User: What surface does this 81-residue minibinder cover on its target, a rosid terpene synthase metal-binding domain-containing protein?

Target: MLQLLHRKELSEICRWWKDLDFQKKLPYARDRVVEDYFWILGVYFEPQYSLGRKILTKVIAMTSIMDDTYDSYATYDELVPYTNAIERWDIKCIDQLPKYMKLNYKALLDVYEEMEQLMAKDGRQYRVEYAKNAMIQVAQSFLMEAKWTLQNYKPSFEEFKANAL

Starting binder: NLREKIRRYHRLRLLIQILDNEDAINDQVEAQVKEAEEKEELSEEEKEELREELREKIEEAIQRVKDQLEEVEEELEEEMN

This is the structural model for those sequences.
């Protein structure tokens, strides 16, 4: 009963991840979808949270892809327009991005579009803007960390935390 | 390794930022109260008791994430300083 619900949720999330095809298109990106789901399940395990769990898992999975993009693959010169596109949150920005970043950016926007549609049904669409602002702050923090790496600067924990806040 | 702890730190912080939100908590509580009303009639007093119970459970779940964040922060502080 409850296990069947959780298995179905995980199956749907894994299908979503497989359809993105990042394993072939973005080989640098680590697959953490299953780990992210079980982590969120540990926080919200009751049946009534089913939709929230799926959306949160997708958001966290997109954050993991972004983290890998910022710290492992992209050059700083590529990351500046990528961060600008996230700050603007507009699909038209996609033309400014390298091909592989178009995939990341579109997937990110699609997850939040799904969130908007779900929140609109309940009259809670305003909450999506809060979630967008949180993601923008994360991207800005990642850009600064990338800048530190480019400069061979090693921050103290205090500097790291102040940037992440 | 250090990089993996940094990645975990960012995931935990984002999750808390999304979950530890008064509007989000209230929305979840009200949704569960509404679902409970569909199954049986509840007095206003019974609904208020349910709201308090649900809020407490949600806050405990958020606190578990915050505790994990604190653990990662201690590890990062030791390794970075």
């Amino acid at each position: 009963m409850l296990q069947l619900l959780h298995r179905k949720e995980l199956s749907e999330i894994c299908r979503w991840w497989k359809d993105l095809d990042f394993q072939k298109k973005l080989p640098y990106a680590r697959d953490r979808v299953v780990e992210d789901y079980f982590w969120i399940l540990g926080v919200y395990f009751e049946p009534q949270y089913s939709l929230g769990r799926k959306i949160l898992t997708k958001v966290i999975a997109m954050t993991s892809i972004m983290d890998d993009t910022y710290d492992s693959y992209a050059t700083y010169d590529e990351l500046v327009p990528y961060t600008n596109a996230i700050e603007r949150w507009d699909i038209k920005c996609i033309d400014q991005l390298p091909k592989y970043m178009k995939l990341n950016y579109k997937a990110l926007l699609d997850v939040y579009e799904e969130m908007e549609q779900l929140m609109a049904k309940d009259g809670r669409q305003y909450r999506v803007e809060y979630a967008k602002n949180a993601m923008i702050q994360v991207a800005q923090s990642f850009l600064m960390e990338a800048k530190w790496t480019l400069q061979n600067y090693k921050p103290s924990f205090e500097e790291f935390k102040a940037n992440a806040l | 390794n250090l990089r993996e702890k940094i990645r975990r730190y960012h995931r935990l912080r984002l999750l808390i930022q999304i979950l530890d939100n008064e509007d989000a908590i209230n929305d979840q509580v009200e949704a569960q109260v509404k679902e409970a009303e569909e199954k049986e009639e509840l007095s206003e007093e019974e609904k208020e008791e349910l709201r308090e119970e649900l809020r407490e459970k949600i806050e405990e779940a958020i606190q578990r994430v915050k505790d994990q964040l604190e653990e990662v922060e201690e590890e990062l502080e030791e390794e970075m300083n």

Advisor: It covers a mostly helical surface. The binder's first helix lies along the target's hydrophobic Trp39, Ile60, Val138 and Phe160, beside charged residues including Arg32, Asp36 and Asp71. Its second helix reaches target Tyr49 and Arg127, and its third meets Val43 and Phe157. All structures and binding effects here are inferred by computation, not observed.

User: Call the best design so far the template. What's the likely effect of the binder replacements Leu12Lys/Leu19Asp/Met80Glu?

Advisor: Likely a large loss in binding. In the template, Leu12 rests on target Trp39, Leu19 on Tyr44, and Met80 on Pro155, Phe157 and Phe160. The variant cannot be placed reliably, so its contacts are unknown. Putting charges against three nonpolar patches is a plausible cause, since charged groups give up their surrounding water reluctantly.

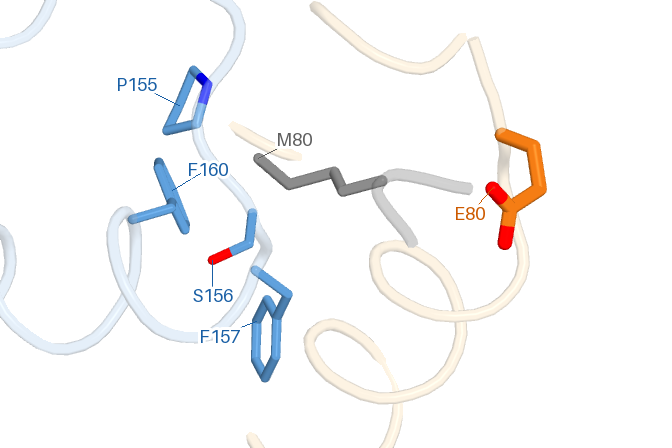
Met80Glu overlaid on the earlier pose, with the old side chain gray, the new one orange, and target Pro155, Phe157 and Phe160 blue. These views use one predicted model apiece and draw its polar contacts as dashes; a bond that most other predictions lack is treated as absent in the text.

User: Can the Ala24Val/Gln32Leu/Glu78Lys variant out-bind the template?

Advisor: No, it is predicted to tie. Leu32 keeps touching target Gln48 but gives up glutamine's hydrogen bonds to Gln48 and Tyr49, which suggests they are dispensable. Binder position 24 still only grazes target Arg127, and 78 has no lasting contact either way.

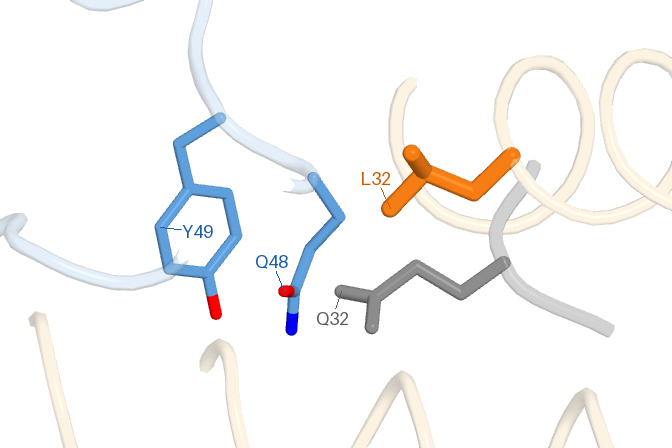
Gln32Leu beside target Gln48 and Tyr49.

User: Is Ile6Phe/Leu15Lys harmful or helpful to the complex?

Advisor: Very harmful, by prediction. Phe6 meets target Phe160 as isoleucine does. Leu15 lies against target Trp39 and Ile40, whereas Lys15 lies against Trp39 and Ile60, and nearby binder Ile18 loses target Leu56. A charge in this greasy patch is the likelier culprit, though the replacements aren't separated.

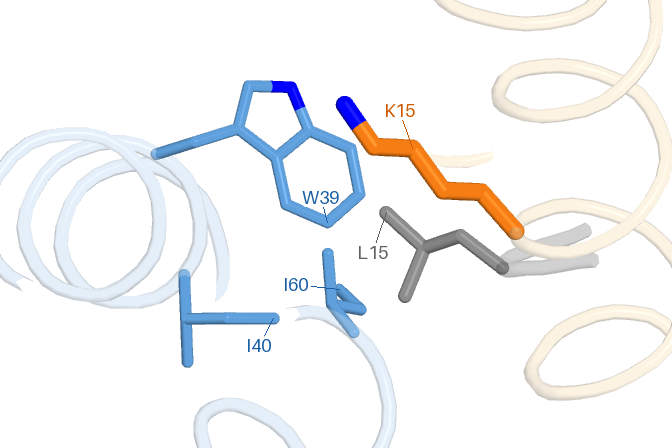
Leu15Lys among target Trp39, Ile40 and Ile60.

User: Does Glu4Asp/Ile58Ala strengthen or weaken the complex?

Advisor: It is expected to do neither. The shorter acid at binder position 4 switches its salt bridge from target Arg32 to Arg30, preserving a charge pair. Ile58 only brushes target Tyr44 and Tyr49, so alanine probably has little to lose.

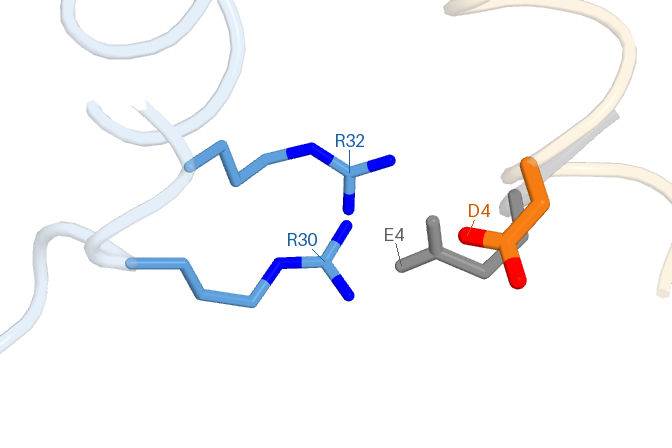
Glu4Asp near target Arg30 and Arg32.

User: What's the likely effect of His10Lys/Gln17Ile/Asp27Gln?

Advisor: Likely a loss in binding. Lys10 forms salt bridges with target Asp67 and Glu145 but lacks histidine's contact with Phe160. Ile17 drops the contact with target Ala134 and the hydrogen bond to Gln137, while neutral Gln27 forfeits salt bridges to Arg124 and Arg127. The new charge pairs apparently don't cover these combined losses.

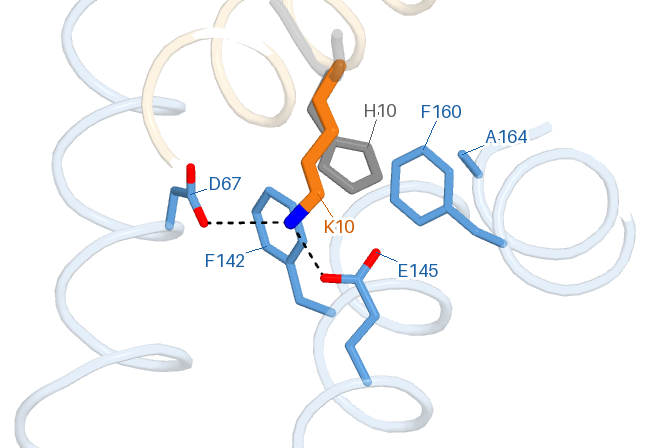
His10Lys with target Asp67, Phe142, Glu145 and Phe160.

User: Can Arg7Asp/His10Met/Ala61Tyr out-bind the template?

Advisor: No, it is predicted to fall short. Arg7 pairs with target Asp68 and Asp71, whereas Asp7 hydrogen-bonds to Ser64 but puts a negative charge beside Asp67. Met10 keeps nonpolar contacts without histidine's hydrogen bond to target Glu145, and Tyr61 spreads from target Val43 onto Gly42 and Phe45. Repulsion and lost polar bonds may outweigh that extra packing.

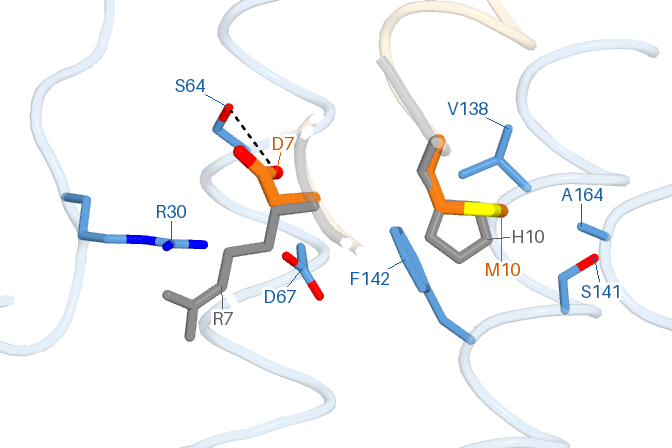
Arg7Asp/His10Met with target Ser64, Asp67, Val138 and Phe142.

User: Is Lys34Arg/Ile58Leu/Ala61Gly harmful or helpful?

Advisor: Helpful, by prediction, so this variant becomes the template. On the third helix, Leu58 settles against target Val43 and Tyr44, where isoleucine only skims the surface. Gly61 retains just a light touch on Val43, and position 34 has no stable contact before or after. Leucine's different branching and a smaller neighbor may seat the helix better, but no single replacement can take the credit.

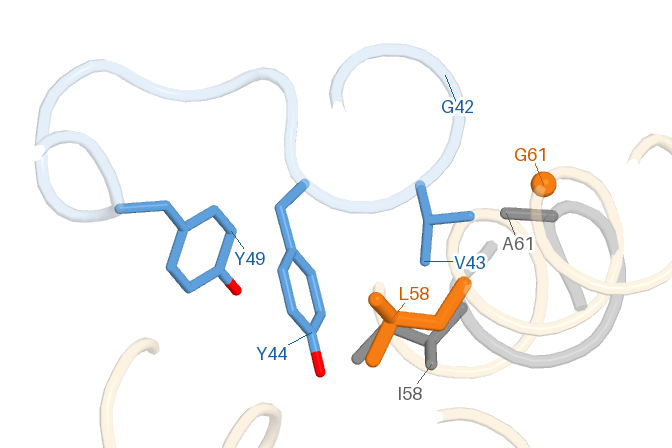
Ile58Leu/Ala61Gly beside target Gly42, Val43, Tyr44 and Tyr49.

User: Does Ile6Gln/Gln17Arg/Gln32Leu strengthen or weaken the complex?

Advisor: Neither, as modelled. Gln6 still lies against target Phe160. Arg17 keeps the hydrogen bond to target Gln137, losing Tyr130 but bonding to the backbone of Ala164. Leu32 again touches target Gln48 without glutamine's hydrogen bonds. These exchanges seem to balance.

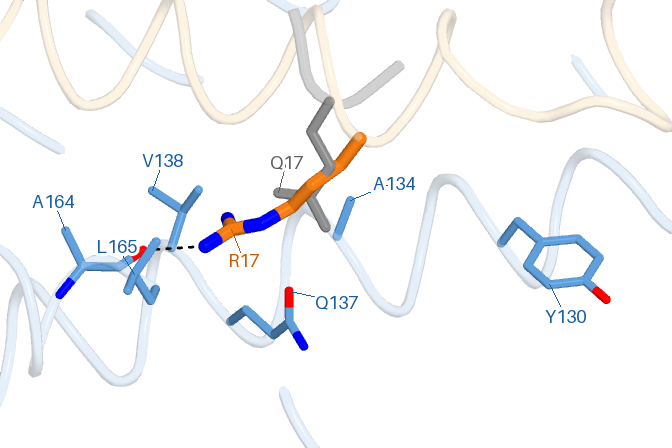
Gln17Arg with target Tyr130, Ala134, Gln137 and Ala164.

User: What's the likely effect of Ile6Gln/Lys57Gly?

Advisor: Likely no real change. Glutamine again preserves the contact with target Phe160, so binder position 6 appears not to need a hydrophobic residue. Lys57 has no persistent partner, and Gly57 comes only faintly into contact with target Tyr44 and Tyr49.

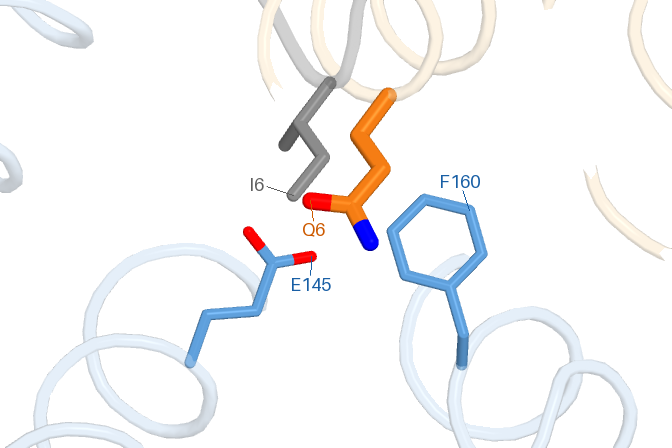
Ile6Gln near target Glu145 and Phe160.

User: Can Arg11Ile/Glu37Asp/Glu52Arg out-bind the template?

Advisor: Yes, it is predicted to, and all three replacements carry forward. Ile11 gives up arginine's salt bridges to target Glu35 and Asp36, keeps Trp39 and Ile60, and adds Thr63. Binder Arg7 then leaves target Asp68 and Asp71 to take over the vacated acids. A compact nonpolar side chain plausibly suits position 11 while its neighbor handles the charges. Positions 37 and 52 make no lasting target contact, so Ile11 is the likeliest contributor, though it isn't tested alone.

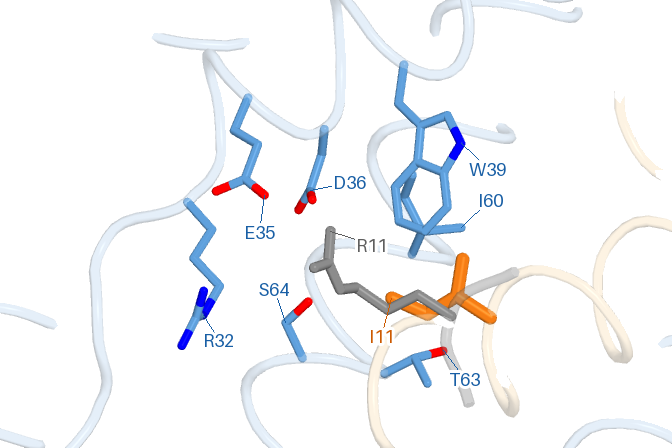
Arg11Ile with target Glu35, Asp36, Trp39, Ile60 and Thr63.

User: Is Leu19Met/Glu77Ile harmful or helpful?

Advisor: Neither; the prediction is roughly neutral. Met19 keeps target Tyr44 and also reaches Leu56. Ile77 stays on target Phe157 and removes a negative charge near Glu158. Both look favorable, so the contacts don't explain the tie.

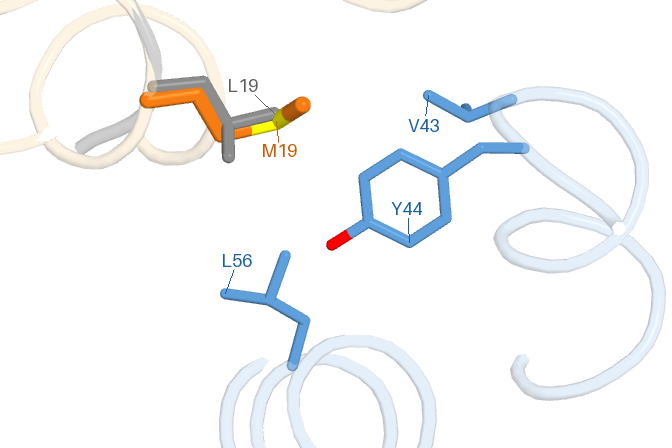
Leu19Met beside target Val43, Tyr44 and Leu56.

User: Does Arg7Met/Leu14Ser strengthen or weaken the complex?

Advisor: It is expected to weaken it greatly, and no dependable bound structure emerges. In the template, Arg7 pairs with target Glu35 and Asp36, while Leu14 nestles against Ala134, Met135 and Val138. Methionine cannot form salt bridges, and serine is small and polar, so the first helix probably loses two anchors at once.

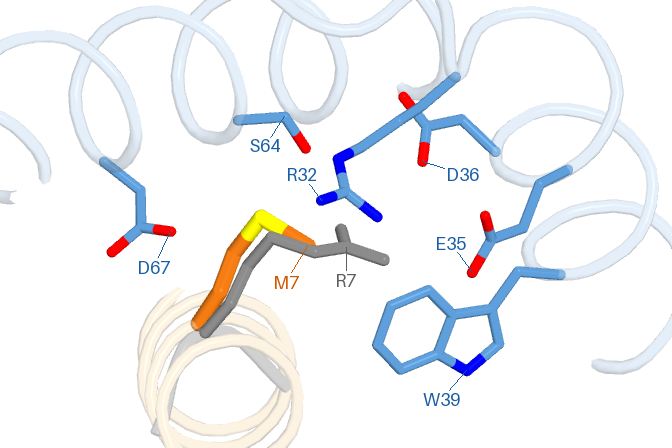
Arg7Met overlaid on the earlier pose, near target Arg32, Glu35, Asp36 and Asp67.

User: What's the likely effect of Gln28Arg/Leu58His/Leu76Val?

Advisor: Likely a loss in binding. Leu58 engages both target Tyr44 and Tyr49, but the more polar His58 holds only Tyr49. Arg28 loses glutamine's faint contacts, and Val76 still meets target Phe157 and Phe160 with a shorter side chain. Poorer packing along the third helix is a reasonable reading.

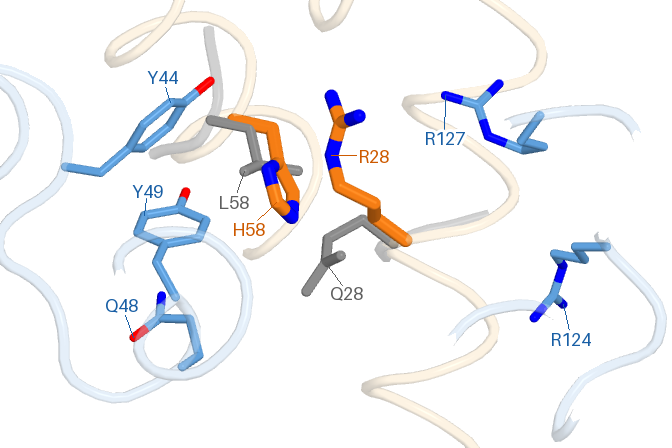
Gln28Arg/Leu58His with target Tyr44, Tyr49, Arg124 and Arg127.

User: Can Arg3Pro/Ile11Pro out-bind the template?

Advisor: No, its predicted binding falls far short. Pro3 loses arginine's salt bridges to target Asp67, Asp71 and Glu145. Pro11 keeps target Trp39 and Thr63 but loses Ile60, and binder Arg7 slips off target Ser64 and Asp67. Proline lacks the backbone hydrogen that a helix needs, so it may distort the first helix at position 11.

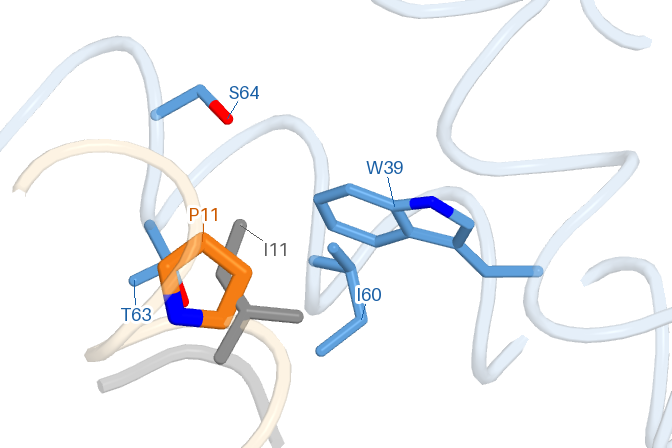
Ile11Pro among target Trp39, Ile60, Thr63 and Ser64.

User: Is Arg7Gln/Leu54Phe/Asn81Ile harmful or helpful?

Advisor: Harmful, as modelled. Gln7 hydrogen-bonds to target Asp67 and Asp68 in place of arginine's salt bridges to Glu35 and Asp36. At the binder's tail, Ile81 loses asparagine's hydrogen bonds to target Glu158 and the Phe157 backbone. Position 54 stays marginal, so either set of lost polar contacts could be responsible.

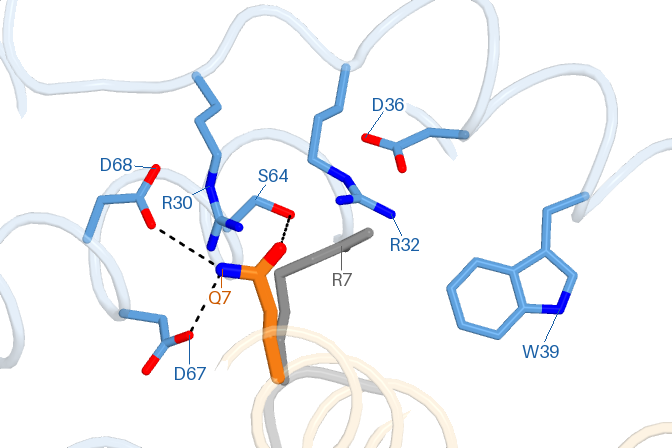
Arg7Gln with target Asp36, Ser64, Asp67 and Asp68.

User: Does Arg3Pro/Gln17Leu/Ala24Asp strengthen or weaken the complex?

Advisor: It is predicted to do neither. Pro3 again loses three salt bridges, and Leu17 keeps target Ala134 without the hydrogen bonds to Tyr130 and Gln137. Asp24 gains salt bridges to target Arg124 and Arg127, perhaps compensating. Helices tolerate proline more readily near their start, and this tie points to Pro11 as the main problem in the double-proline variant.

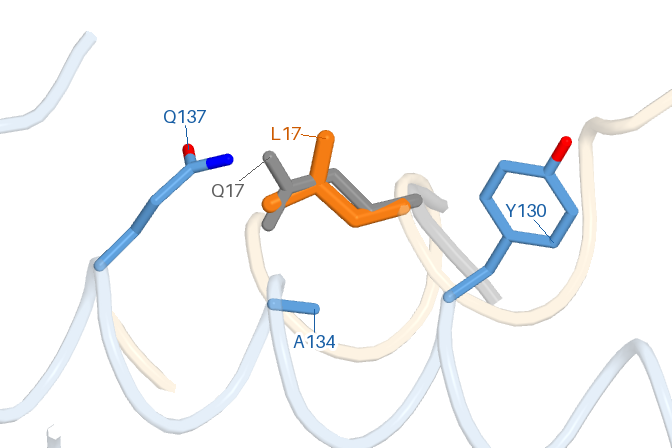
Gln17Leu beside target Tyr130, Ala134 and Gln137.

User: What's the likely effect of Asp23Lys/Lys57Gly?

Advisor: Likely a gain in binding, and both replacements are kept. Asp23 hardly reaches target Arg127, whereas Lys23 lies against Tyr126 and makes a backbone hydrogen bond with it. Binder Ala24 and Gln28 gain hydrogen bonds to target Tyr126 and Arg127, respectively. Gly57 remains peripheral and also appears in a tie on an earlier template, so a better-seated second helix around Lys23 is the likelier explanation.

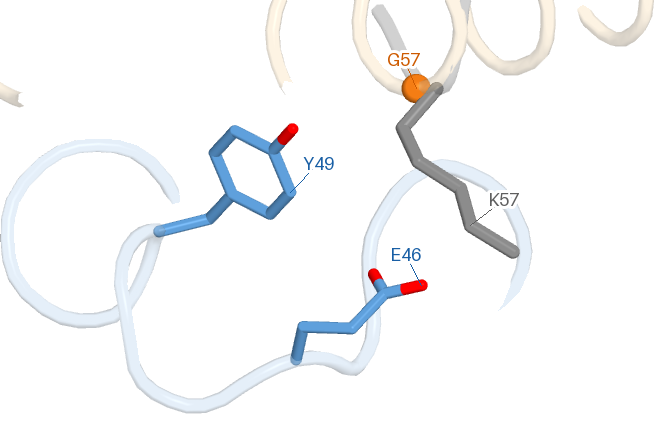
Lys57Gly near target Glu46 and Tyr49.

User: Which design comes out best overall?

Advisor: The best is this one: NLREKIRRYHILRLLIQILDNEKAINDQVEAQVREADEKEELSEEEKEELRRELREGLEEGIQRVKDQLEEVEEELEEEMN

It carries Arg11Ile/Asp23Lys/Lys34Arg/Glu37Asp/Glu52Arg/Lys57Gly/Ile58Leu/Ala61Gly. Its predicted binding is far better than the starting design's, and its interface is modelled with confidence.

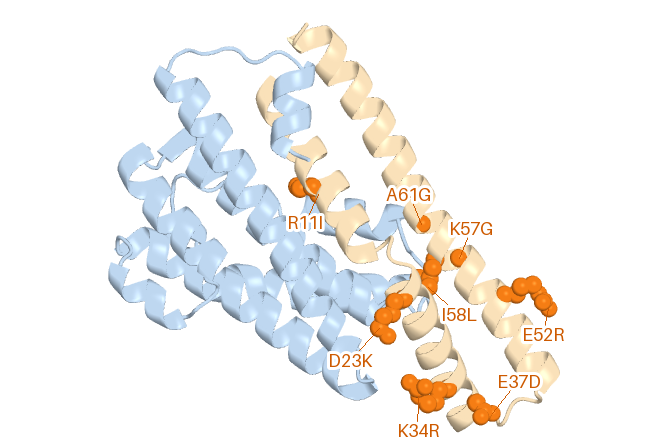
The whole final complex, with the target pale blue, the binder pale orange, and side chains that differ from the start as orange spheres.

User: What does this target want from a binder?

Advisor: The predictions favor an unbroken first helix with a nonpolar face: Ile11, Leu12 and Leu15 around target Trp39 and Ile60, Leu14 against Ala134 and Val138, and leucine or methionine at 19 against Tyr44. Beside that face, they favor Arg7 for target Glu35 and Asp36, and His10 for Phe142 and Glu145. Every variant replacing either fares worse, though always with other replacements present.

On the third helix, they favor Leu58 against target Tyr44 and Tyr49, a small residue at 61, and nonpolar Leu76 and Met80 over Phe157 and Phe160. On the second, they favor Lys23 against target Tyr126. Binder positions 4, 6, 17 and 32 appear more forgiving.

The things to avoid, by the same predictions, are charges on the hydrophobic patches, an acidic or neutral residue at 7, a small polar one at 14, and proline in the middle of the first helix.